Point mutants of a minibinder against UspA

The target was the universal stress protein UspA from Halobacteriales.

Target sequence: MDIETVLVPVDGSPQSAQAVRVAAAVAERYGATVHALYVLERDRAEDAEQMMVAASSIVGDVPLCHSSAYGFTTATLSQHPGSTVLDASEDASADFIVVPRERPSDLLGKAAGYVLQYAQQPVLSV

Starting binder sequence: SEPTLVAEDEDGVKVYVEPIDDMPGVSYIIFEDKDGNEDPLPKAEASPEDSKRLALIVLEVEKAQQ

Predicted starting complex, target first:
């Protein structure tokens, strides 16, 4: 298979950091770019910067692009985090997705199942 | 179809490739930890060769973190 862009959602969890490590390794072996999508609850620009620094350190010399998605909530009507990942993958023209393993308590905890069910591109859940 | 073992590390982590019955030439990657817990990976349209390559990449990353 040919892979040019690997999308990986990041929420600051250890699982998302591991997903970034895997995305970077895949991108290195396939000659692709990592696209990190920072998924944030409300206005947390400080957290986004910390996530960007951490992701850049992990990815190293592999090409890296960034984007952010805001507005997730647990208390009211909210956009499903998996739908956010898929929308970002279309915008980035990603042809591969690495998602953190689903956990009930994580910000991205339900994204993996949704992405696995509805994504048209290959998905790796770590 | 039955999963095929394709890799095992010294810590007892096993990696399998399971063909998808309805999609010939496409397989899942399955990780089984030393406790027997499994995490099936993608419904993705990956050939058995690509699935094995991806599985080995993931295993290598996980070993580097230990």
């Amino acid at each position: 298979m040919d892979i040019e862009t690997v999308l990986v959602p990041v929420d600051g969890s250890p699982q998302s950091a591991q997903a970034v490590r895997v995305a970077a390794a895949v991108a290195e072996r396939y000659g692709a770019t990592v696209h990190a999508l920072y998924v944030l609850e409300r206005d947390r620009a400080e957290d986004a910067e910390q996530m960007m620094v951490a992701a850049s350190s992990i990815v190293g010399d592999v090409p890296l692009c960034h984007s952010s998605a805001y507005g997730f909530t647990t208390a009211t009507l909210s956009q499903h985090p998996g739908s956010t990942v898929l929308d970002a993958s279309e915008d980035a023209s990603a042809d591969f997705i690495v998602v953190p393993r689903e956990r009930p308590s994580d910000l991205l905890g339900k994204a993996a199942g949704y992405v696995l069910q509805y994504a048209q591109q290959p998905v790796l859940s770590v | 179809s039955e999963p095929t073992l394709v890799a095992e590390d010294e810590d007892g982590v096993k990696v399998y490739v399971e063909p998808i019955d309805d999609m010939p030439g496409v397989s899942y990657i399955i990780f089984e930890d030393k406790d027997g817990n499994e995490d099936p990976l993608p419904k993705a349209e990956a050939s058995p060769e690509d699935s094995k390559r991806l599985a080995l990449i993931v295993l290598e990353v996980e070993k580097a973190q230990q």

Every structure and every effect on binding reported here came from computation, and none was measured in an experiment.

Next to the starting design, which served as the running best, the V58I mutant was predicted to bind the target worse. V58 lay on the binder's helix and rested against L124 in a target strand. With isoleucine there, the binder could not be placed reliably on the target. Isoleucine is only one carbon larger than valine, so the site may have had little room to spare. V58 was kept.

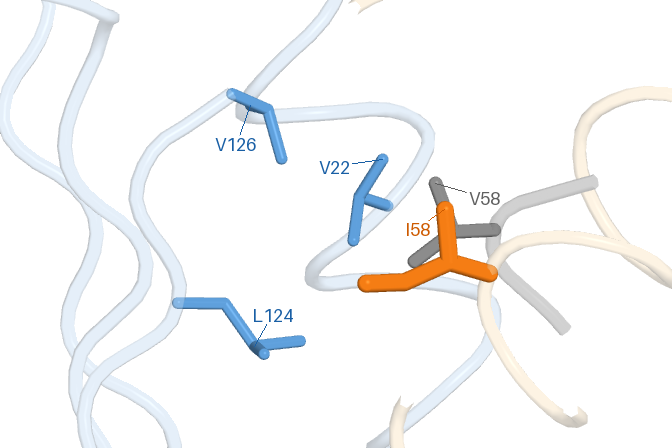
Binder mutation V58I with target V22, L124 and V126, showing the old side chain in gray, the new one in orange and the target's residues in blue. Each close-up shows one of several predicted models, with close polar atoms joined by dashes; the text goes by what most predictions agree on, which may be fewer bonds.

The computation marked D39H as probably a neutral change. D39, on the binder's fourth strand, had formed a salt bridge with target R101, whereas the histidine made no lasting contact with the target. Since the charge pair could be removed at no evident cost, it seemed to contribute little in this design. The mutation was not carried forward.

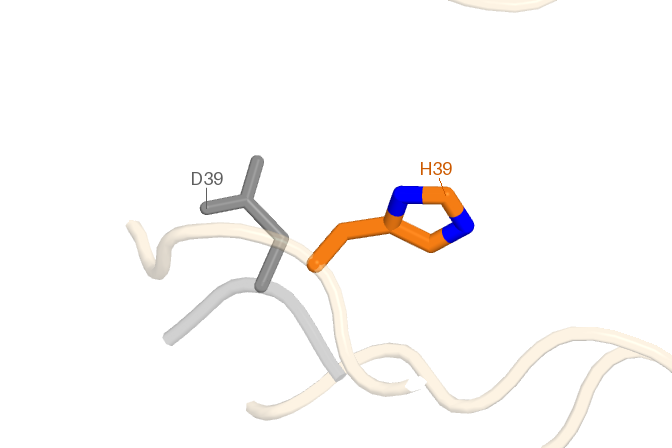
Binder mutation D39H, with the old binder laid onto the new pose and no target residue near enough to draw.

E60P probably impaired binding, and the predicted loss was large. E60 had reached from the binder's helix to form a salt bridge with target R29, and the mutant gave no trustworthy model of the complex. Proline removes the charge and also lacks the amide hydrogen that a helix needs for its backbone hydrogen bonds. A distorted helix was a likely cause, though its effect could not be separated from that of the lost salt bridge. E60 stayed.

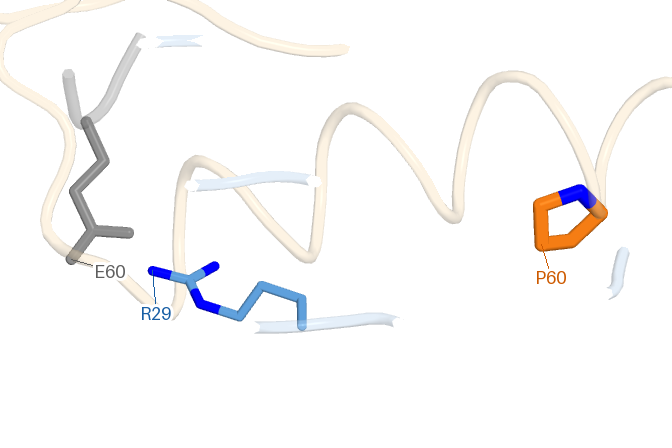
Binder mutation E60P beside target R29, with the mutant laid onto the earlier design's pose.

According to the prediction, L54W made the binder no better or worse at holding the target. L54, on the helix, had sat against target V26 and F96. The tryptophan kept F96, exchanged V26 for target M1, Y30, P122 and L124, and formed a hydrogen bond to Y30. Meanwhile binder D50 stopped packing against target M1. The gains may have been offset by the losses, and the starting design remained the running best.

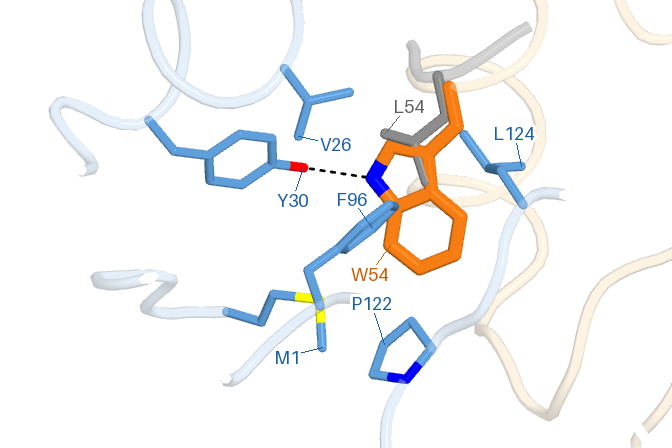
Binder mutation L54W among target M1, V26, Y30, F96, P122 and L124.

Compared with the running best, the E62Y mutant was predicted to bind better. E62, near the end of the binder's helix, had only grazed target Q18, while the tyrosine packed against it. Binder Q65 also changed partners, giving up its hydrogen bond and packing with target R21 for a hydrogen bond to Q18. An aromatic ring offers a glutamine a broader surface than glutamate does, which may have explained the gain. E62Y was carried forward in the new running best.

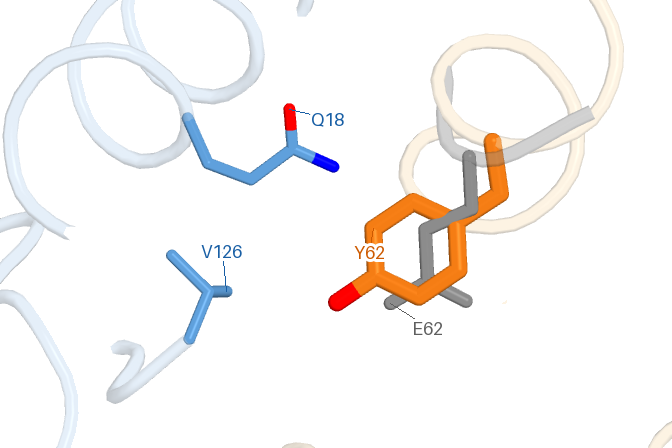
Binder mutation E62Y with target Q18 and V126.

A44M was annotated as probably a far worse binder in the model. A44, on the binder's fifth strand, had made only glancing contact with target V123 and L124, and with methionine no dependable bound arrangement emerged. Light contact did not necessarily mean free space. The alanine probably allowed the binder and target strands to lie close together, where a long side chain would have forced them apart. The mutation was dropped.

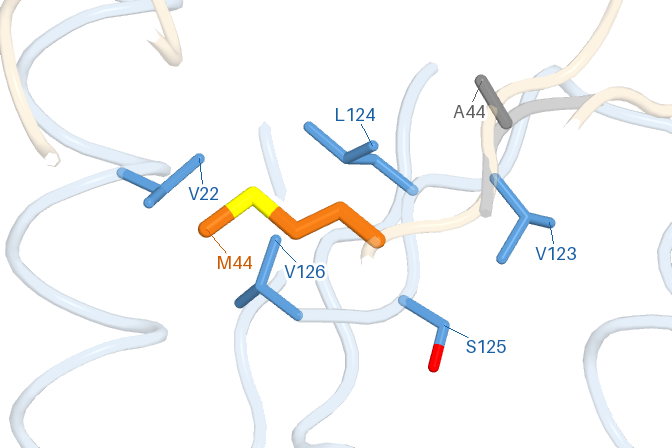
Binder mutation A44M laid onto the earlier design's pose, with target V22, V123, L124, S125 and V126.

L54I was predicted to impair binding severely. The leucine had connected the binder's helix to target V26 and F96, while the isoleucine mutant's position on the target was too uncertain for contacts to be assigned. Size could hardly have been the cause, since the two residues are isomers and the much larger tryptophan had been tolerated. More likely, branching at the beta carbon, which leucine and tryptophan both lack, suited this helical site poorly. L54 was retained.

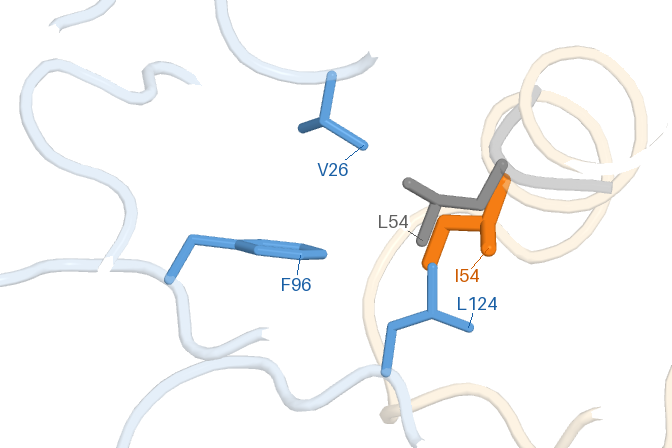
Binder mutation L54I laid onto the earlier design's pose, with target V26, F96 and L124.

By the prediction, E45K made the binder far better at holding the target. E45, on the fifth strand, had been linked to target V123 by a hydrogen bond between their backbones. The lysine preserved that bond, lay against target L116 and V123, and donated hydrogen bonds to the backbone of target L116, Q117 and A119. Binder L54 also picked up contact with target M1.

Those three backbone partners lay at the C-terminal end of a target helix, where exposed carbonyl oxygens carry partial negative charge. The lysine probably capped the helix with its ammonium group, something a negative glutamate could not do. E45K joined E62Y in the running best.

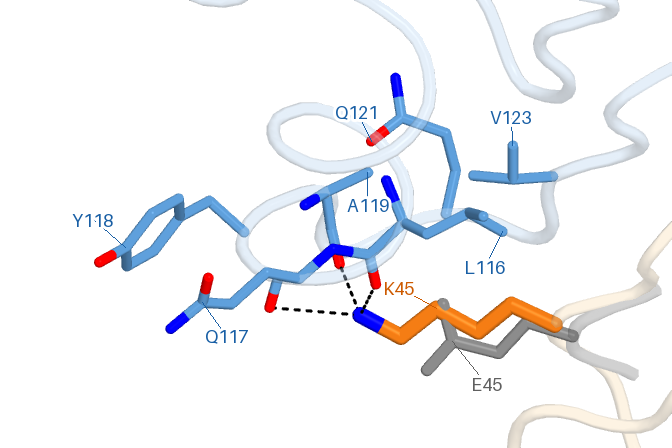
Binder mutation E45K with target L116, Q117, Y118, A119, Q121 and V123.

Set beside the running best, the L41P mutant bound about equally well in the model. Position 41 lay in a binder loop, and neither leucine nor proline kept up a contact with the target. The loop apparently accommodated a backbone restriction that the helix had not at position 60. The mutation was not adopted.

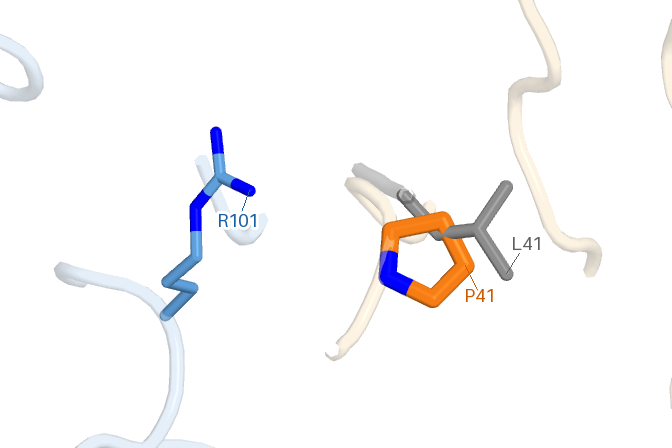
Binder mutation L41P near target R101.

The computed verdict on D50V was that it was probably neutral. D50, early in the binder's helix, had leaned on target M1, and valine did the same, although binder L54 lost its own contact with M1. A nonpolar side chain is a reasonable partner for methionine, but any benefit may have been cancelled by that loss. D50 stayed in place.

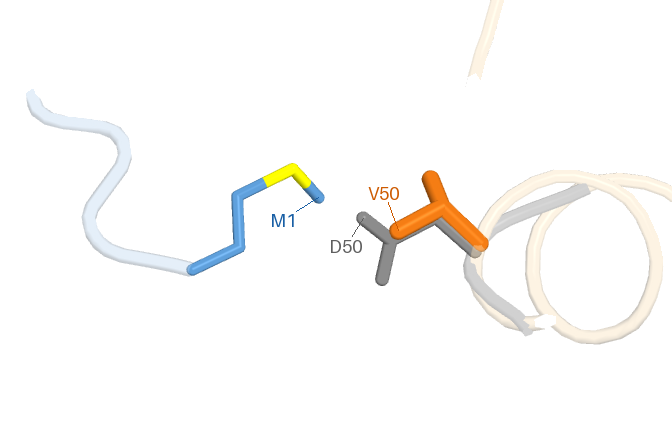
Binder mutation D50V next to target M1.

D50I probably made no real difference to predicted binding. Like aspartate and valine, isoleucine met target M1 from this helix position. The contact between binder L54 and M1 again disappeared, as did the salt bridge from binder E60 to target R29. Position 50 thus seemed indifferent to added hydrophobicity, and the painless loss of the salt bridge suggested that E60P had acted mainly through the backbone. The running best was unchanged.

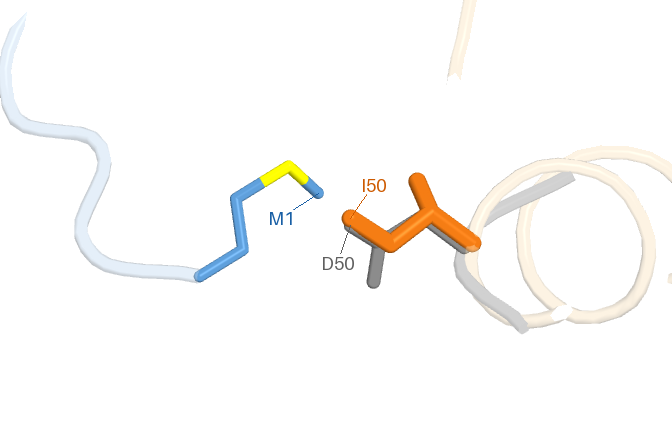
Binder mutation D50I next to target M1.

According to the model, P42H left the binder's hold on the target about the same. P42, in the loop before the fifth strand, had just brushed target S125 and V126. The histidine settled against V126, and binder Y62 regained packing with target Q18, which had lapsed in the running best. These additions brought no clear advantage, perhaps because V126 ended the target chain and offered little to bury. P42 was kept.

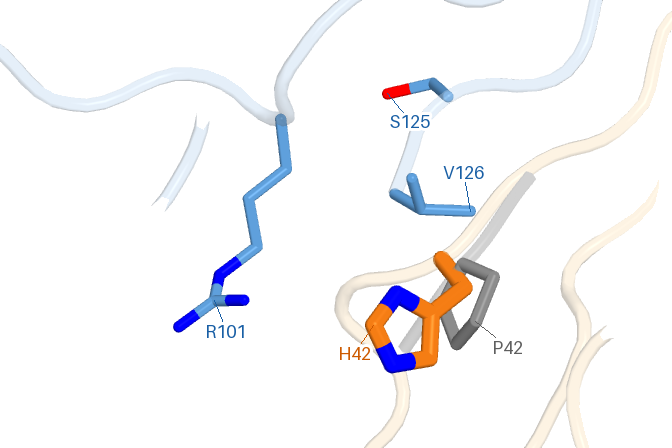
Binder mutation P42H with target R101, S125 and V126.

Next to the running best, the R53Y mutant was expected to bind equally well. R53, on the binder's helix, was by then only skimming target Y30, and the tyrosine made similarly faint contact with target R29 and Y30. Packing between binder Y62 and target Q18 returned here too. Neither side chain at position 53 engaged the target firmly, which fitted a site on the rim of the interface. The mutation was set aside.

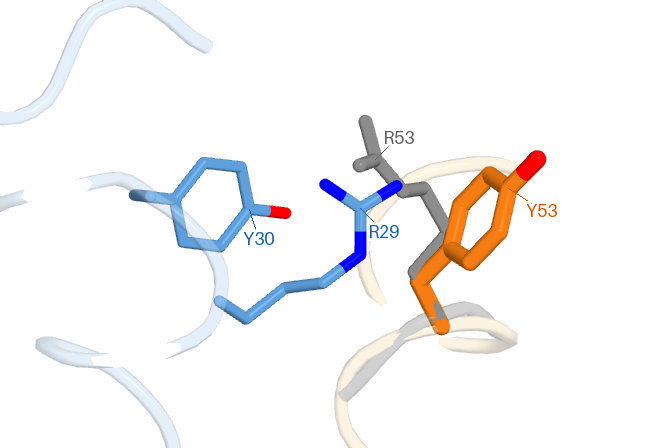
Binder mutation R53Y with target R29 and Y30.

K45W came out of the computation as probably a far worse binder. The tryptophan touched target P122 but lost everything the lysine had provided from the fifth strand: the hydrogen bonds to target L116, Q117 and A119, the packing against L116 and V123, and even the backbone pairing with V123. Elsewhere, binder D39 formed a salt bridge with target R101, and binder P42 and L54 met target S125 and V26, respectively, without making up the loss. The bulky, uncharged ring presumably could not cap the helix and also disturbed the strand pairing. K45 was retained.

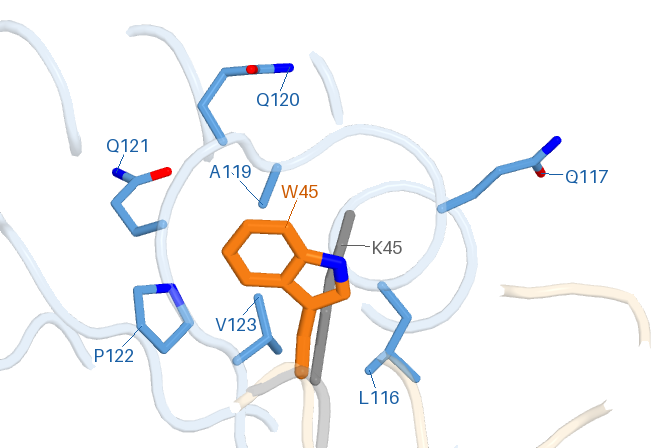
Binder mutation K45W with target L116, Q117, A119, Q120, Q121, P122 and V123.

P3R probably improved binding, going by the prediction. Position 3 lay in a loop near the binder's N-terminus, where neither proline nor arginine made a consistent contact with the target. The only new interaction was elsewhere, between binder L41 and target R101, and the contacts did not explain how the mutation helped. P3R was added to E45K and E62Y in the running best.

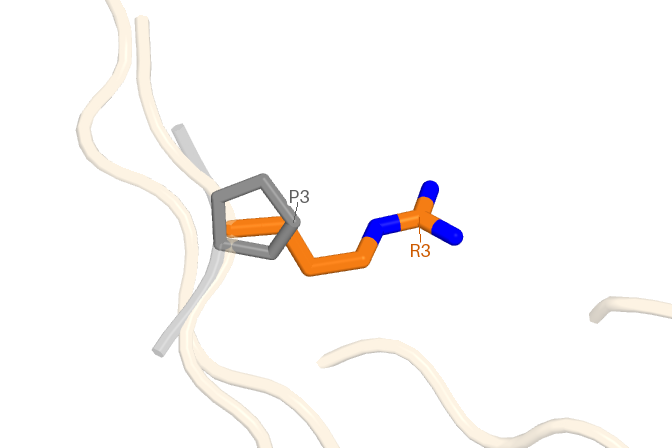
Binder mutation P3R, with no target residue close enough to be shown.

In the prediction, L41A made the binder neither better nor worse at holding the target. L41 had come to rest against target R101 from its loop, and alanine maintained that contact with only a methyl group. The rest of the leucine side chain therefore seemed dispensable, in line with the earlier tolerance of proline. The mutation was not taken up.

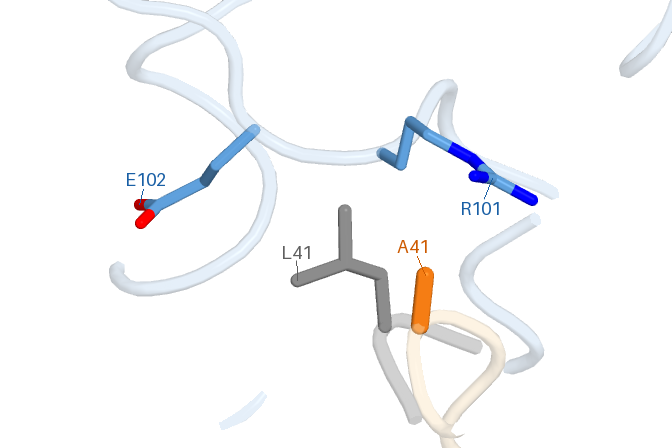
Binder mutation L41A with target R101 and E102.

The best design overall carried P3R, E45K and E62Y. It was predicted to bind far better than the starting design, and its interface was modelled with confidence.

Final binder sequence: SERTLVAEDEDGVKVYVEPIDDMPGVSYIIFEDKDGNEDPLPKAKASPEDSKRLALIVLEVYKAQQ

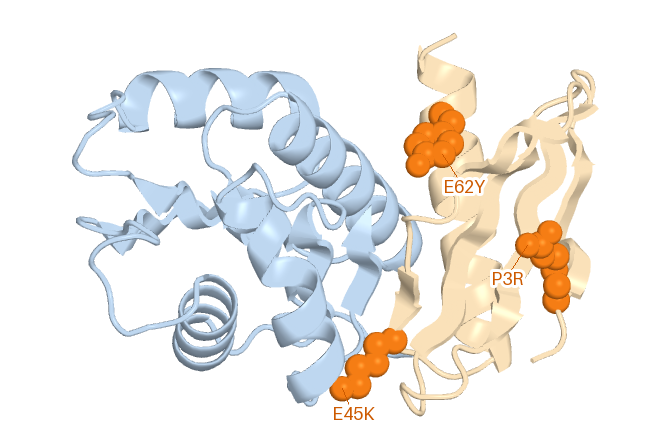
The whole final complex, with the target in pale blue, the binder in pale orange and the side chains from P3R, E45K and E62Y as orange spheres.

Taken together, the predictions favored a binder that held UspA with both a strand and a helix. On the strand, binder K43 and K45 paired through their backbones with target S125 and V123. Lysine at position 45 gave the largest predicted gain, probably because a long, positive side chain could reach the carbonyls at the end of the target helix. Between the lysines, small alanine at position 44 was strongly preferred to methionine.

On the helix, the models favored nonpolar side chains at binder positions 54, 57, 58 and 61, covering the target surface around V22, V26, F96 and L124, although 57 and 61 were never varied. Tyrosine was preferred to glutamate at 62, but its partner shifted from target Q18 to a hydrogen bond with target R101 in the final model, so no single contact could be credited. Arginine at binder position 3 was favored for reasons that remained unclear.

The changes to avoid, by these predictions, were proline within the binder's helix, isoleucine at 54 or 58, bulk at 44 and tryptophan at 45. Binder positions 39, 41, 42, 50 and 53 tolerated the substitutions tried, and extra contacts alone, as with tryptophan at 54, did not raise predicted binding.